# A helical minibinder against CoA pyrophosphatase

The target is CoA pyrophosphatase from Actinomycetes.

Target sequence: MHDRTVAPAQQLARLVESPAPGRWGWSALPRATEGEHRRLRPSAVLVLAAPSGDGDLAFLLVQRSRRMHHHPGELSFPGGGIDPGEGPVEAALRECREETGLIVPPQHVLGTLPALHVRVSGNVVTPVLAWSPHEVHEHGPAEARDLESDAVGWFSRHRLAHPDRRVMVADGKGFTGPGFLTDGGVIWGFTGNVLDWILRETGWERPWDGGRTHRISP

Starting binder: SLADEFAEEVKKAGKNVTEDQIDELFFKYEDKIEEAGGSDEAFGALLNAYVNALIEARKAKAEREQ

Here is the predicted structure of the unmutated complex.
Amino acid sequence: MHDRTVAPAQQLARLVESPAPGRWGWSALPRATEGEHRRLRPSAVLVLAAPSGDGDLAFLLVQRSRRMHHHPGELSFPGGGIDPGEGPVEAALRECREETGLIVPPQHVLGTLPALHVRVSGNVVTPVLAWSPHEVHEHGPAEARDLESDAVGWFSRHRLAHPDRRVMVADGKGFTGPGFLTDGGVIWGFTGNVLDWILRETGWERPWDGGRTHRISP
Amino acid sequence: SLADEFAEEVKKAGKNVTEDQIDELFFKYEDKIEEAGGSDEAFGALLNAYVNALIEARKAKAEREQ
Repeated sequence: MHDRTVAPAQQLARLVESPAPGRWGWSALPRATEGEHRRLRPSAVLVLAAPSGDGDLAFLLVQRSRRMHHHPGELSFPGGGIDPGEGPVEAALRECREETGLIVPPQHVLGTLPALHVRVSGNVVTPVLAWSPHEVHEHGPAEARDLESDAVGWFSRHRLAHPDRRVMVADGKGFTGPGFLTDGGVIWGFTGNVLDWILRETGWERPWDGGRTHRISP
Repeated sequence: SLADEFAEEVKKAGKNVTEDQIDELFFKYEDKIEEAGGSDEAFGALLNAYVNALIEARKAKAEREQ
């Protein structure tokens, strides 16, 4: 079943036209008033999607560790700090190239989503949304050991939205938020919040049990 | 809007405004938004204005030194 009436790229593009972030969950959280509250770090991430066959699509994520049994590895969008002389789009594309080797032309950028303050790290993160028209394979034959150093992967909408994979994540340190169970670990935190918002605002979200909790331990 | 007021205060600080000064102004206006009943839209607008202000300050500094 791969016949869709509305192209996924068009649905994603609509997100940047009505940038009401809803509940990012972090922008209004209070913090203690120490000197570190006064240090902000402008950052950008690339939220890159591509067709993955049969009318589905996948998102590009990077994992810094190999297998996560011992410490569930953090899966995140490519991204990092905005360097002097560049804006959020340039930073997101540069970081994607550096972290994954993929060169995403600026013409594939759909736009930016509203910035989000990750208060625990001081990052003010601009998500840069992009669509690559070239079909990709989610964890398919390309997951051979040649990706060991960067652990780059494509995570399909179908699996991310699957109710059995949706959880609330608690870190035991005050964070509680939406998450996604994957074979490579748990997507949570900033990355989880962005994906959760995308699924909800596009209408791709399936009903899931928000009472099911997954704990992340140090 | 409070985000527009933030941007105007950055401009009033002049071409030599520092990133620390921009951060201080951000927290001042974040507090103002909270006192006014705060909305996700208001905080988001302030965050976008902050990113723009920081990038422009970096450009101005680089141009003066080049």

All structures and outcomes described here are model-based predictions, and none has been tested by experiment.

## The binder's third helix and its neighbors

Applied to the starting design, which is the first incumbent, Arg58Lys is predicted to strongly disfavor binding. The binder's Arg58 donates a hydrogen bond to the backbone of target Ile82, and with lysine the complex cannot be modelled reliably. The positive charge is preserved, so the reach and hydrogen-bonding geometry of the guanidinium group are probably what matter.

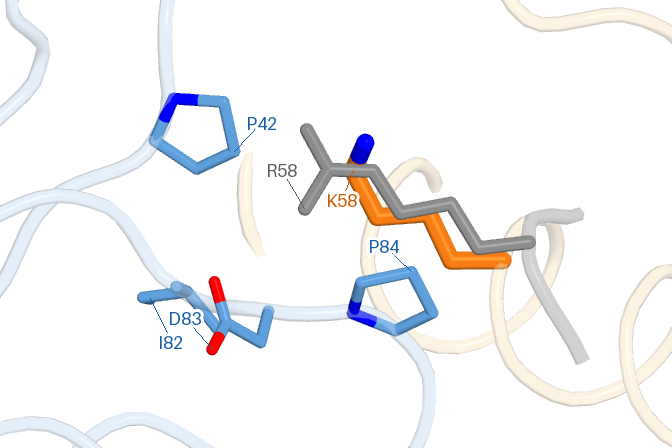
Arg58Lys near target Ile82, Asp83 and Pro84, with the old side chain in gray, the new one in orange and target residues in blue. Dashes in these pictures mark polar contacts in a single prediction; the text goes by what most predictions agree on, which may be fewer bonds.

As a result of Asp40Thr + Asn48Met + Tyr50Asn, much predicted affinity is lost, and the binder's placement becomes uncertain. In the incumbent, Asp40 grazes the target loop around Gly22, Asn48 hydrogen-bonds to the backbone of target Ala115, and Tyr50 lies against target Leu40 and Val124. Methionine cannot replace that hydrogen bond, and asparagine offers little nonpolar surface, but the effects cannot be separated.

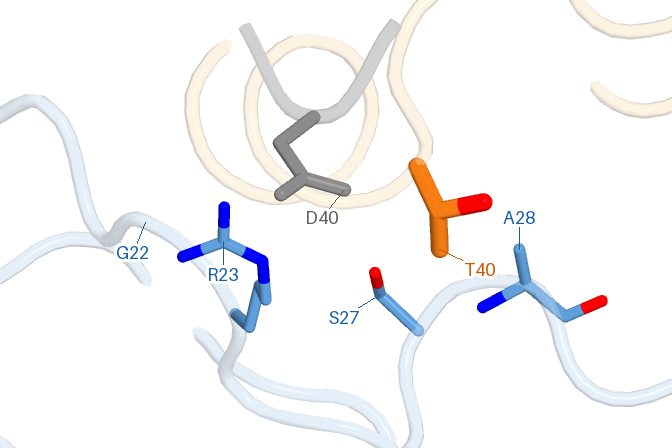
Asp40Thr beside target Gly22, Arg23, Ser27 and Ala28.

The predicted change in binding for Lys61Glu is negligible. Neither side chain keeps up a contact with the target, which presumably explains why a charge reversal is tolerated. The incumbent stays.

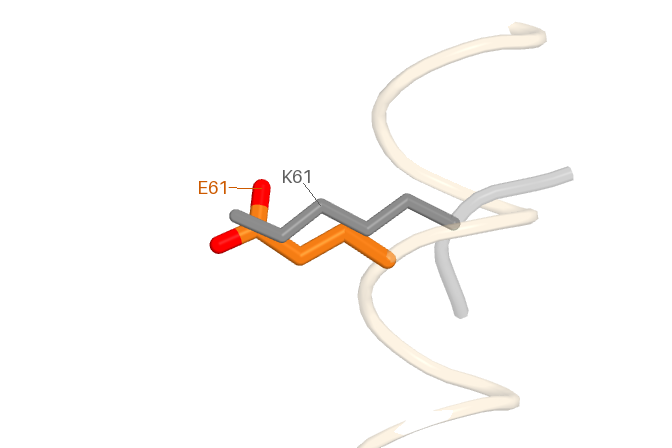
Lys61Glu, with no target residue near enough to be drawn.

Applied to the incumbent, Asp40Phe + Leu47Ile + Asn48Asp strongly disfavors binding in the model, leaving no dependable arrangement of the complex. The binder's Leu47 rests on target Ala115, Leu116, His117 and Val124, where a β-branched isoleucine might fit differently. Aspartate lacks the donor that Asn48 offers the target backbone, and phenylalanine adds bulk beside a loop. Any of these could be responsible.

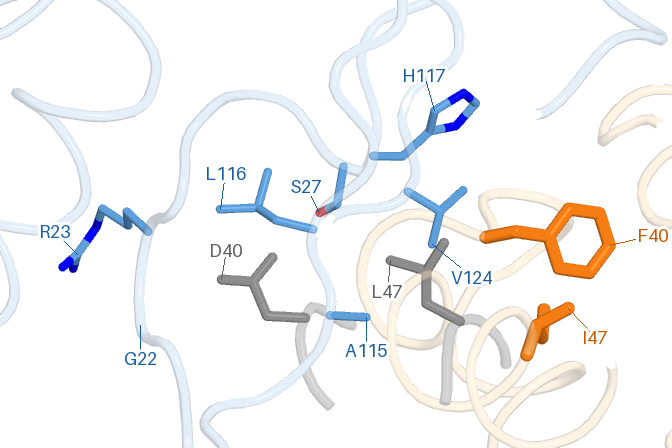
Leu47Ile and Asp40Phe, with target Ala115 to His117, Val124, Gly22 and Arg23.

With Glu24Tyr + Phe27Gln + Asn48Gln, predicted affinity falls steeply, and the model again cannot place the binder. On its second helix, Glu24 has no lasting partner, while Phe27 covers target Arg38 and Leu40. Glutamine makes position 27 polar and lengthens the amide side chain at 48. Every variant that replaces Asn48 fares badly, though always alongside other substitutions, so its importance is only suggested.

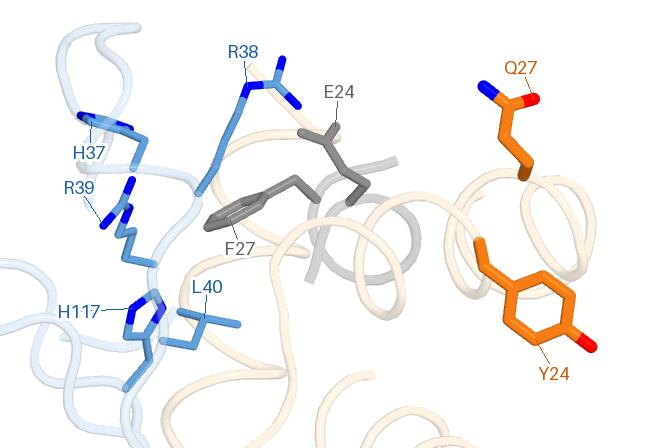
Phe27Gln and Glu24Tyr near target His37 to Leu40 and His117.

For Phe27Met + Val51Ile + Arg58Ser, the computed change in binding is a large decrease, with no trustworthy bound structure. The binder's Val51 only brushes target Pro88, Ala115, Val124 and Thr126, and methionine removes the ring over target Arg38 and Leu40. Serine is too short to reproduce the Arg58 hydrogen bond. That loss might suffice, given the lysine result, so little can be concluded about the other substitutions.

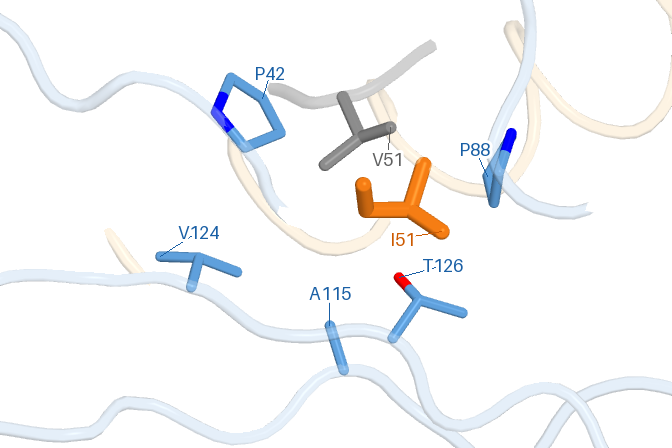
Val51Ile among target Pro42, Pro88, Ala115, Val124 and Thr126.

Arg58Phe, applied alone, is expected to strongly disfavor binding, and no convincing complex emerges. Phenylalanine is large and flat but cannot donate a hydrogen bond to target Ile82. Since neither charge nor bulk replaces arginine, a specific polar interaction appears to anchor this end of the helix.

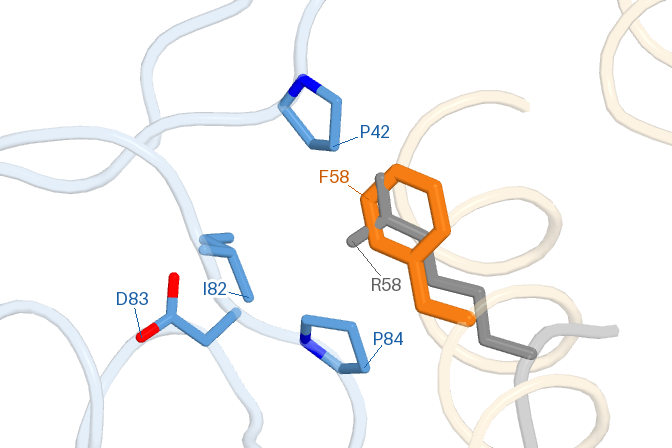
Arg58Phe near target Pro42, Ile82, Asp83 and Pro84.

As a result of Leu54Asp, predicted affinity drops sharply and the binding mode is left undefined. The binder's Leu54 sits against the nonpolar ring of target Pro42. A short carboxylate would give up that contact and be costly to shield from water. The starting design remains the incumbent.

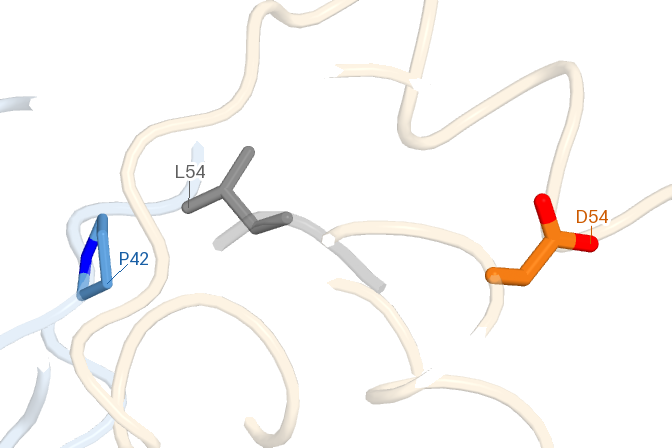
Leu54Asp beside target Pro42.

## The surface around target Leu40

The predicted change in binding for Phe27Leu + Glu41Asp + Tyr50Ile is an increase. The binder's Leu27 meets target His37 instead of Arg38 and Leu40, and Ile50 keeps target Leu40 but leaves Val124. Asp41 lightly touches target Pro21 and Gly22, where Glu41 had no stable contact.

Elsewhere on the binder, Glu19 forms a salt bridge with target Arg39, Asp23 shifts its packing from Leu40 to Arg39, and Phe26 reaches target His117. No single substitution can be credited, and all are carried into the new incumbent.

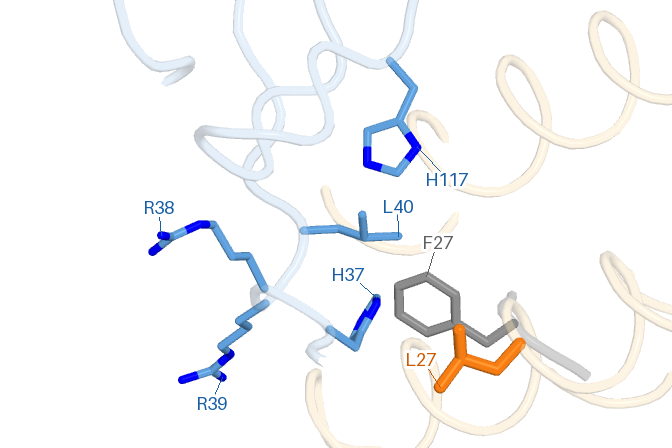
Phe27Leu beside target His37, Arg38, Arg39, Leu40 and His117.

Applied to this incumbent, Leu27Phe is predicted to favor binding. The restored ring leaves target His37 and returns to Arg38 and Leu40. The binder's Asp23 regains Leu40 and takes over the Arg39 salt bridge from Glu19. A broad aromatic face probably covers the target's leucine and the aliphatic stem of its arginine better than leucine can. Phe27 is kept, together with Asp41 and Ile50.

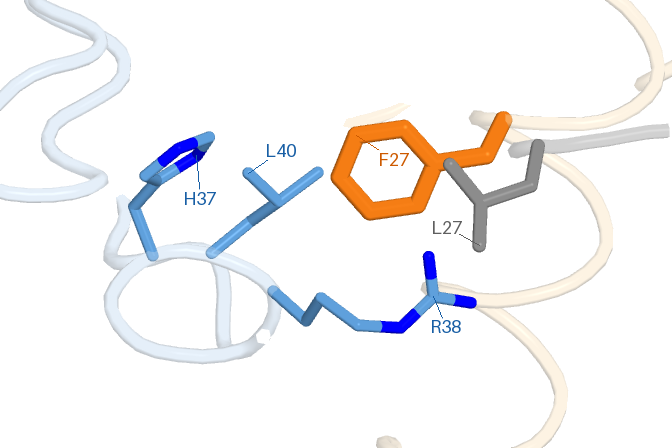
Leu27Phe with target His37, Arg38 and Leu40.

As a result of Ile50Tyr, predicted affinity is lost. Tyrosine adds target Val124 to the existing Leu40 contact, but the binder's Val51 loses Val124, and Asp23 loses its packing and salt bridge with target Arg39. In this setting, the larger side chain may gain its contact at the expense of neighboring ones. Ile50 stays in the incumbent.

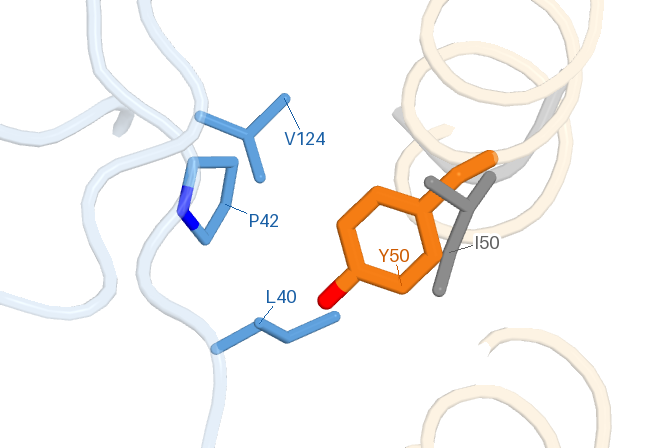
Ile50Tyr with target Leu40, Pro42 and Val124.

## The target strand at His117 and nearby nonpolar sites

For Leu47Ala, the modelled change in binding is an increase. Where leucine touched target Ala115, Leu116, His117 and Val124, alanine retains only Ala115. The binder's second helix gains, however: Phe27 reaches target His117, Glu30 hydrogen-bonds to it, and Glu24 pairs with target Arg38, although Asp23 lets go of Arg39.

The leucine may have been acting as a wedge, and the smaller, helix-friendly alanine may let the surrounding surface settle. A residue with extensive contacts need not be the best one for its position. Ala47 is carried forward.

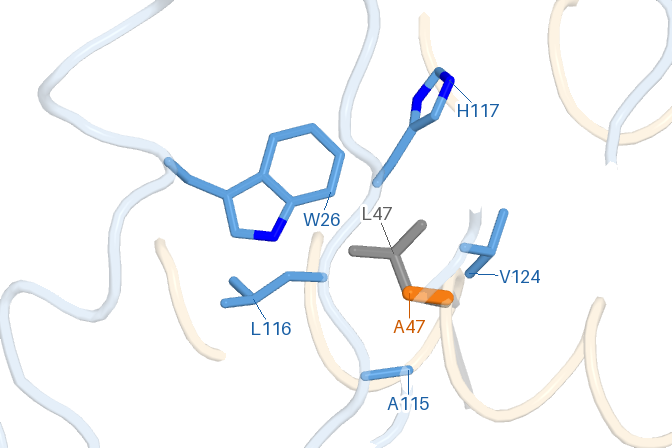
Leu47Ala with target Trp26, Ala115, Leu116, His117 and Val124.

Applied to the incumbent, Leu54Arg is predicted to strongly disfavor binding, and the binder has no well-defined position. Leu54 now touches target Leu40 as well as Pro42. Because both a negative and a positive replacement fare so poorly, this site seems to need a nonpolar side chain.

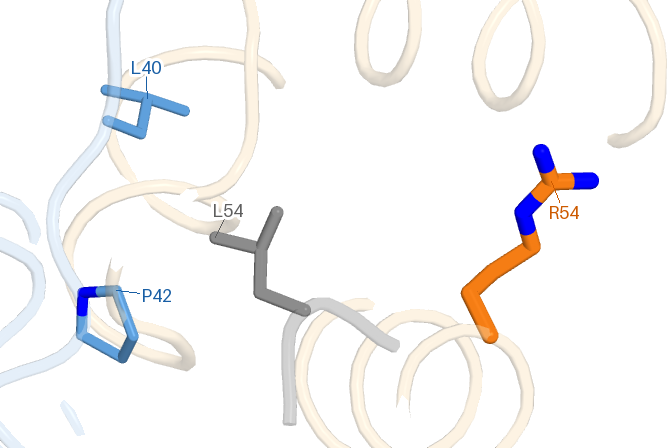
Leu54Arg beside target Leu40 and Pro42.

With Phe26Tyr, a great deal of predicted affinity is lost, and the modelled complex becomes unreliable. The binder's Phe26 lies against target Leu40 and His117. Tyrosine adds only a hydroxyl, which may find no room or no hydrogen-bonding partner, although the contacts do not establish the cause. Phe26 is retained.

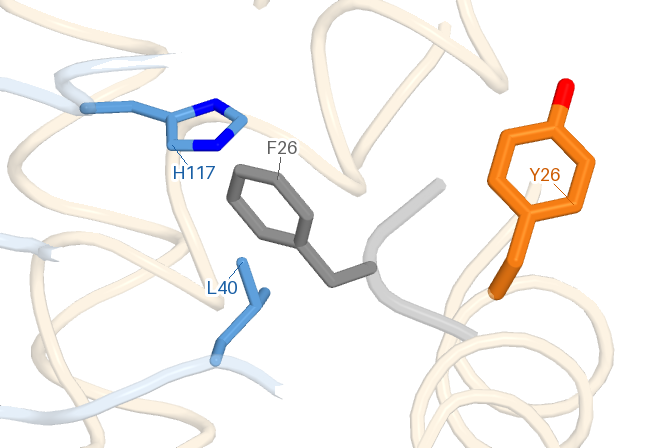
Phe26Tyr with target Leu40 and His117.

## The rim at target Arg119 and the patch at Val124

The computed change in binding for Glu34Val is essentially nil. The binder's Glu34 forms a salt bridge with target Arg119, whereas valine makes no persistent contact, and the binder's Asp40 comes to rest on target Gly22. Salt bridges exposed to water often contribute little, which may be the case here. The incumbent keeps Glu34.

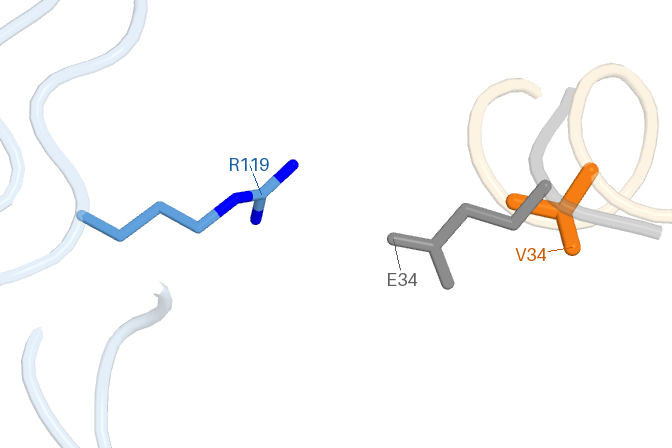
Glu34Val near target Arg119.

Applied to the incumbent, Glu30Ala is predicted to be binding-neutral. Alanine gives up the glutamate's contact with target Trp26, its hydrogen bond to His117 and its salt bridge with Arg119, while the binder's Asp23 regains contact with target Arg39. These interactions may barely repay the cost of desolvation, or Glu34 may compensate. The variant is not carried forward.

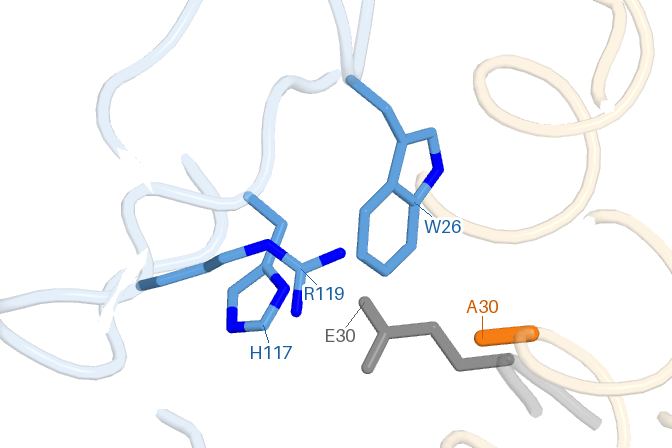
Glu30Ala with target Trp26, His117 and Arg119.

As a result of Ile50Tyr, now made in the presence of Ala47, predicted affinity is gained, and the variant becomes the incumbent. Both side chains touch target Leu40 and Val124. Meanwhile the binder's Glu24 loses target Arg38, Phe27 loses His117 and Val51 loses Val124, so the contacts do not explain the gain.

The same substitution was unfavorable with Leu47, which is the only sequence difference between the two settings. Positions 47 and 50 lie about one helical turn apart, and both can reach target Val124, so alanine plausibly makes room for the ring.

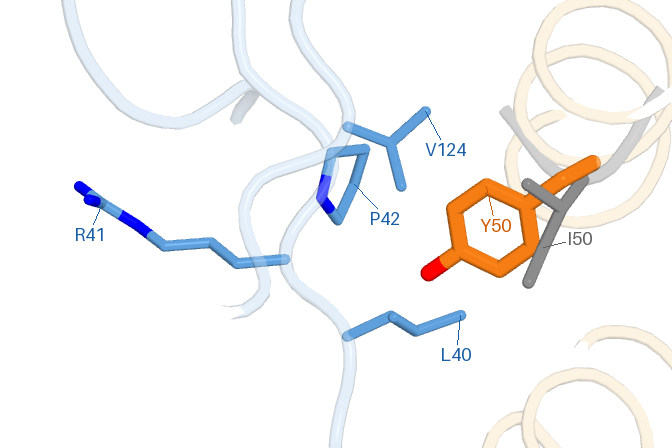
Ile50Tyr with target Leu40, Arg41, Pro42 and Val124.

## The complete interface

This last variant is the best design overall. It has a confidently modelled interface and is predicted to bind far better than the starting design, from which it differs only by Glu41Asp + Leu47Ala.

Final binder: SLADEFAEEVKKAGKNVTEDQIDELFFKYEDKIEEAGGSDDAFGALANAYVNALIEARKAKAEREQ

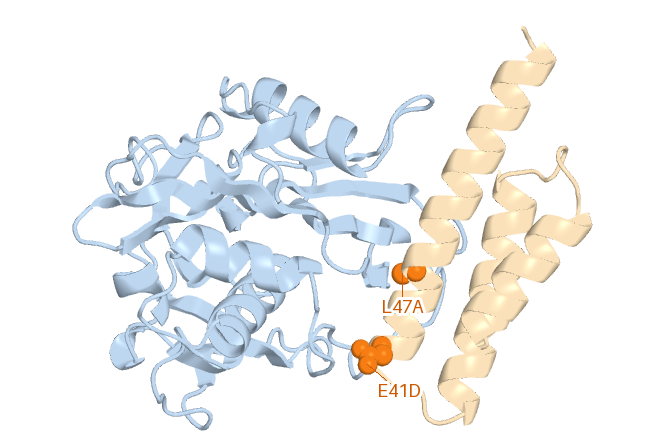
The whole final complex, with the target in pale blue, the binder in pale orange and the side chains that differ from the start as orange spheres.

The predictions favor a nonpolar face centered on target Leu40. On the binder, this means Phe26 against Leu40 and His117, Phe27 over Arg38 and Leu40, and Leu54 on Pro42. Position 50 is best chosen together with 47: tyrosine is preferred beside a small Ala47, and isoleucine beside Leu47. The binder's Ile55 extends this face to target Pro88, though it was never varied.

Hydrogen bonds to the target backbone surround these contacts. The clearest requirement is the binder's Arg58, directed at Ile82. Its Asn48, Asp23 and Asp40 bond to target Ala115, Leu40 and Trp24, respectively, but none was tested alone, and the contribution of Asp41 is likewise unresolved. Binder Glu30 and Glu34 are individually dispensable, and position 61 tolerates charge reversal.

The changes to avoid, according to the predictions, are replacing Arg58, even with lysine, placing a charge at 54, adding a hydroxyl to Phe26, reducing Phe27 to leucine, and combining Leu47 with Tyr50.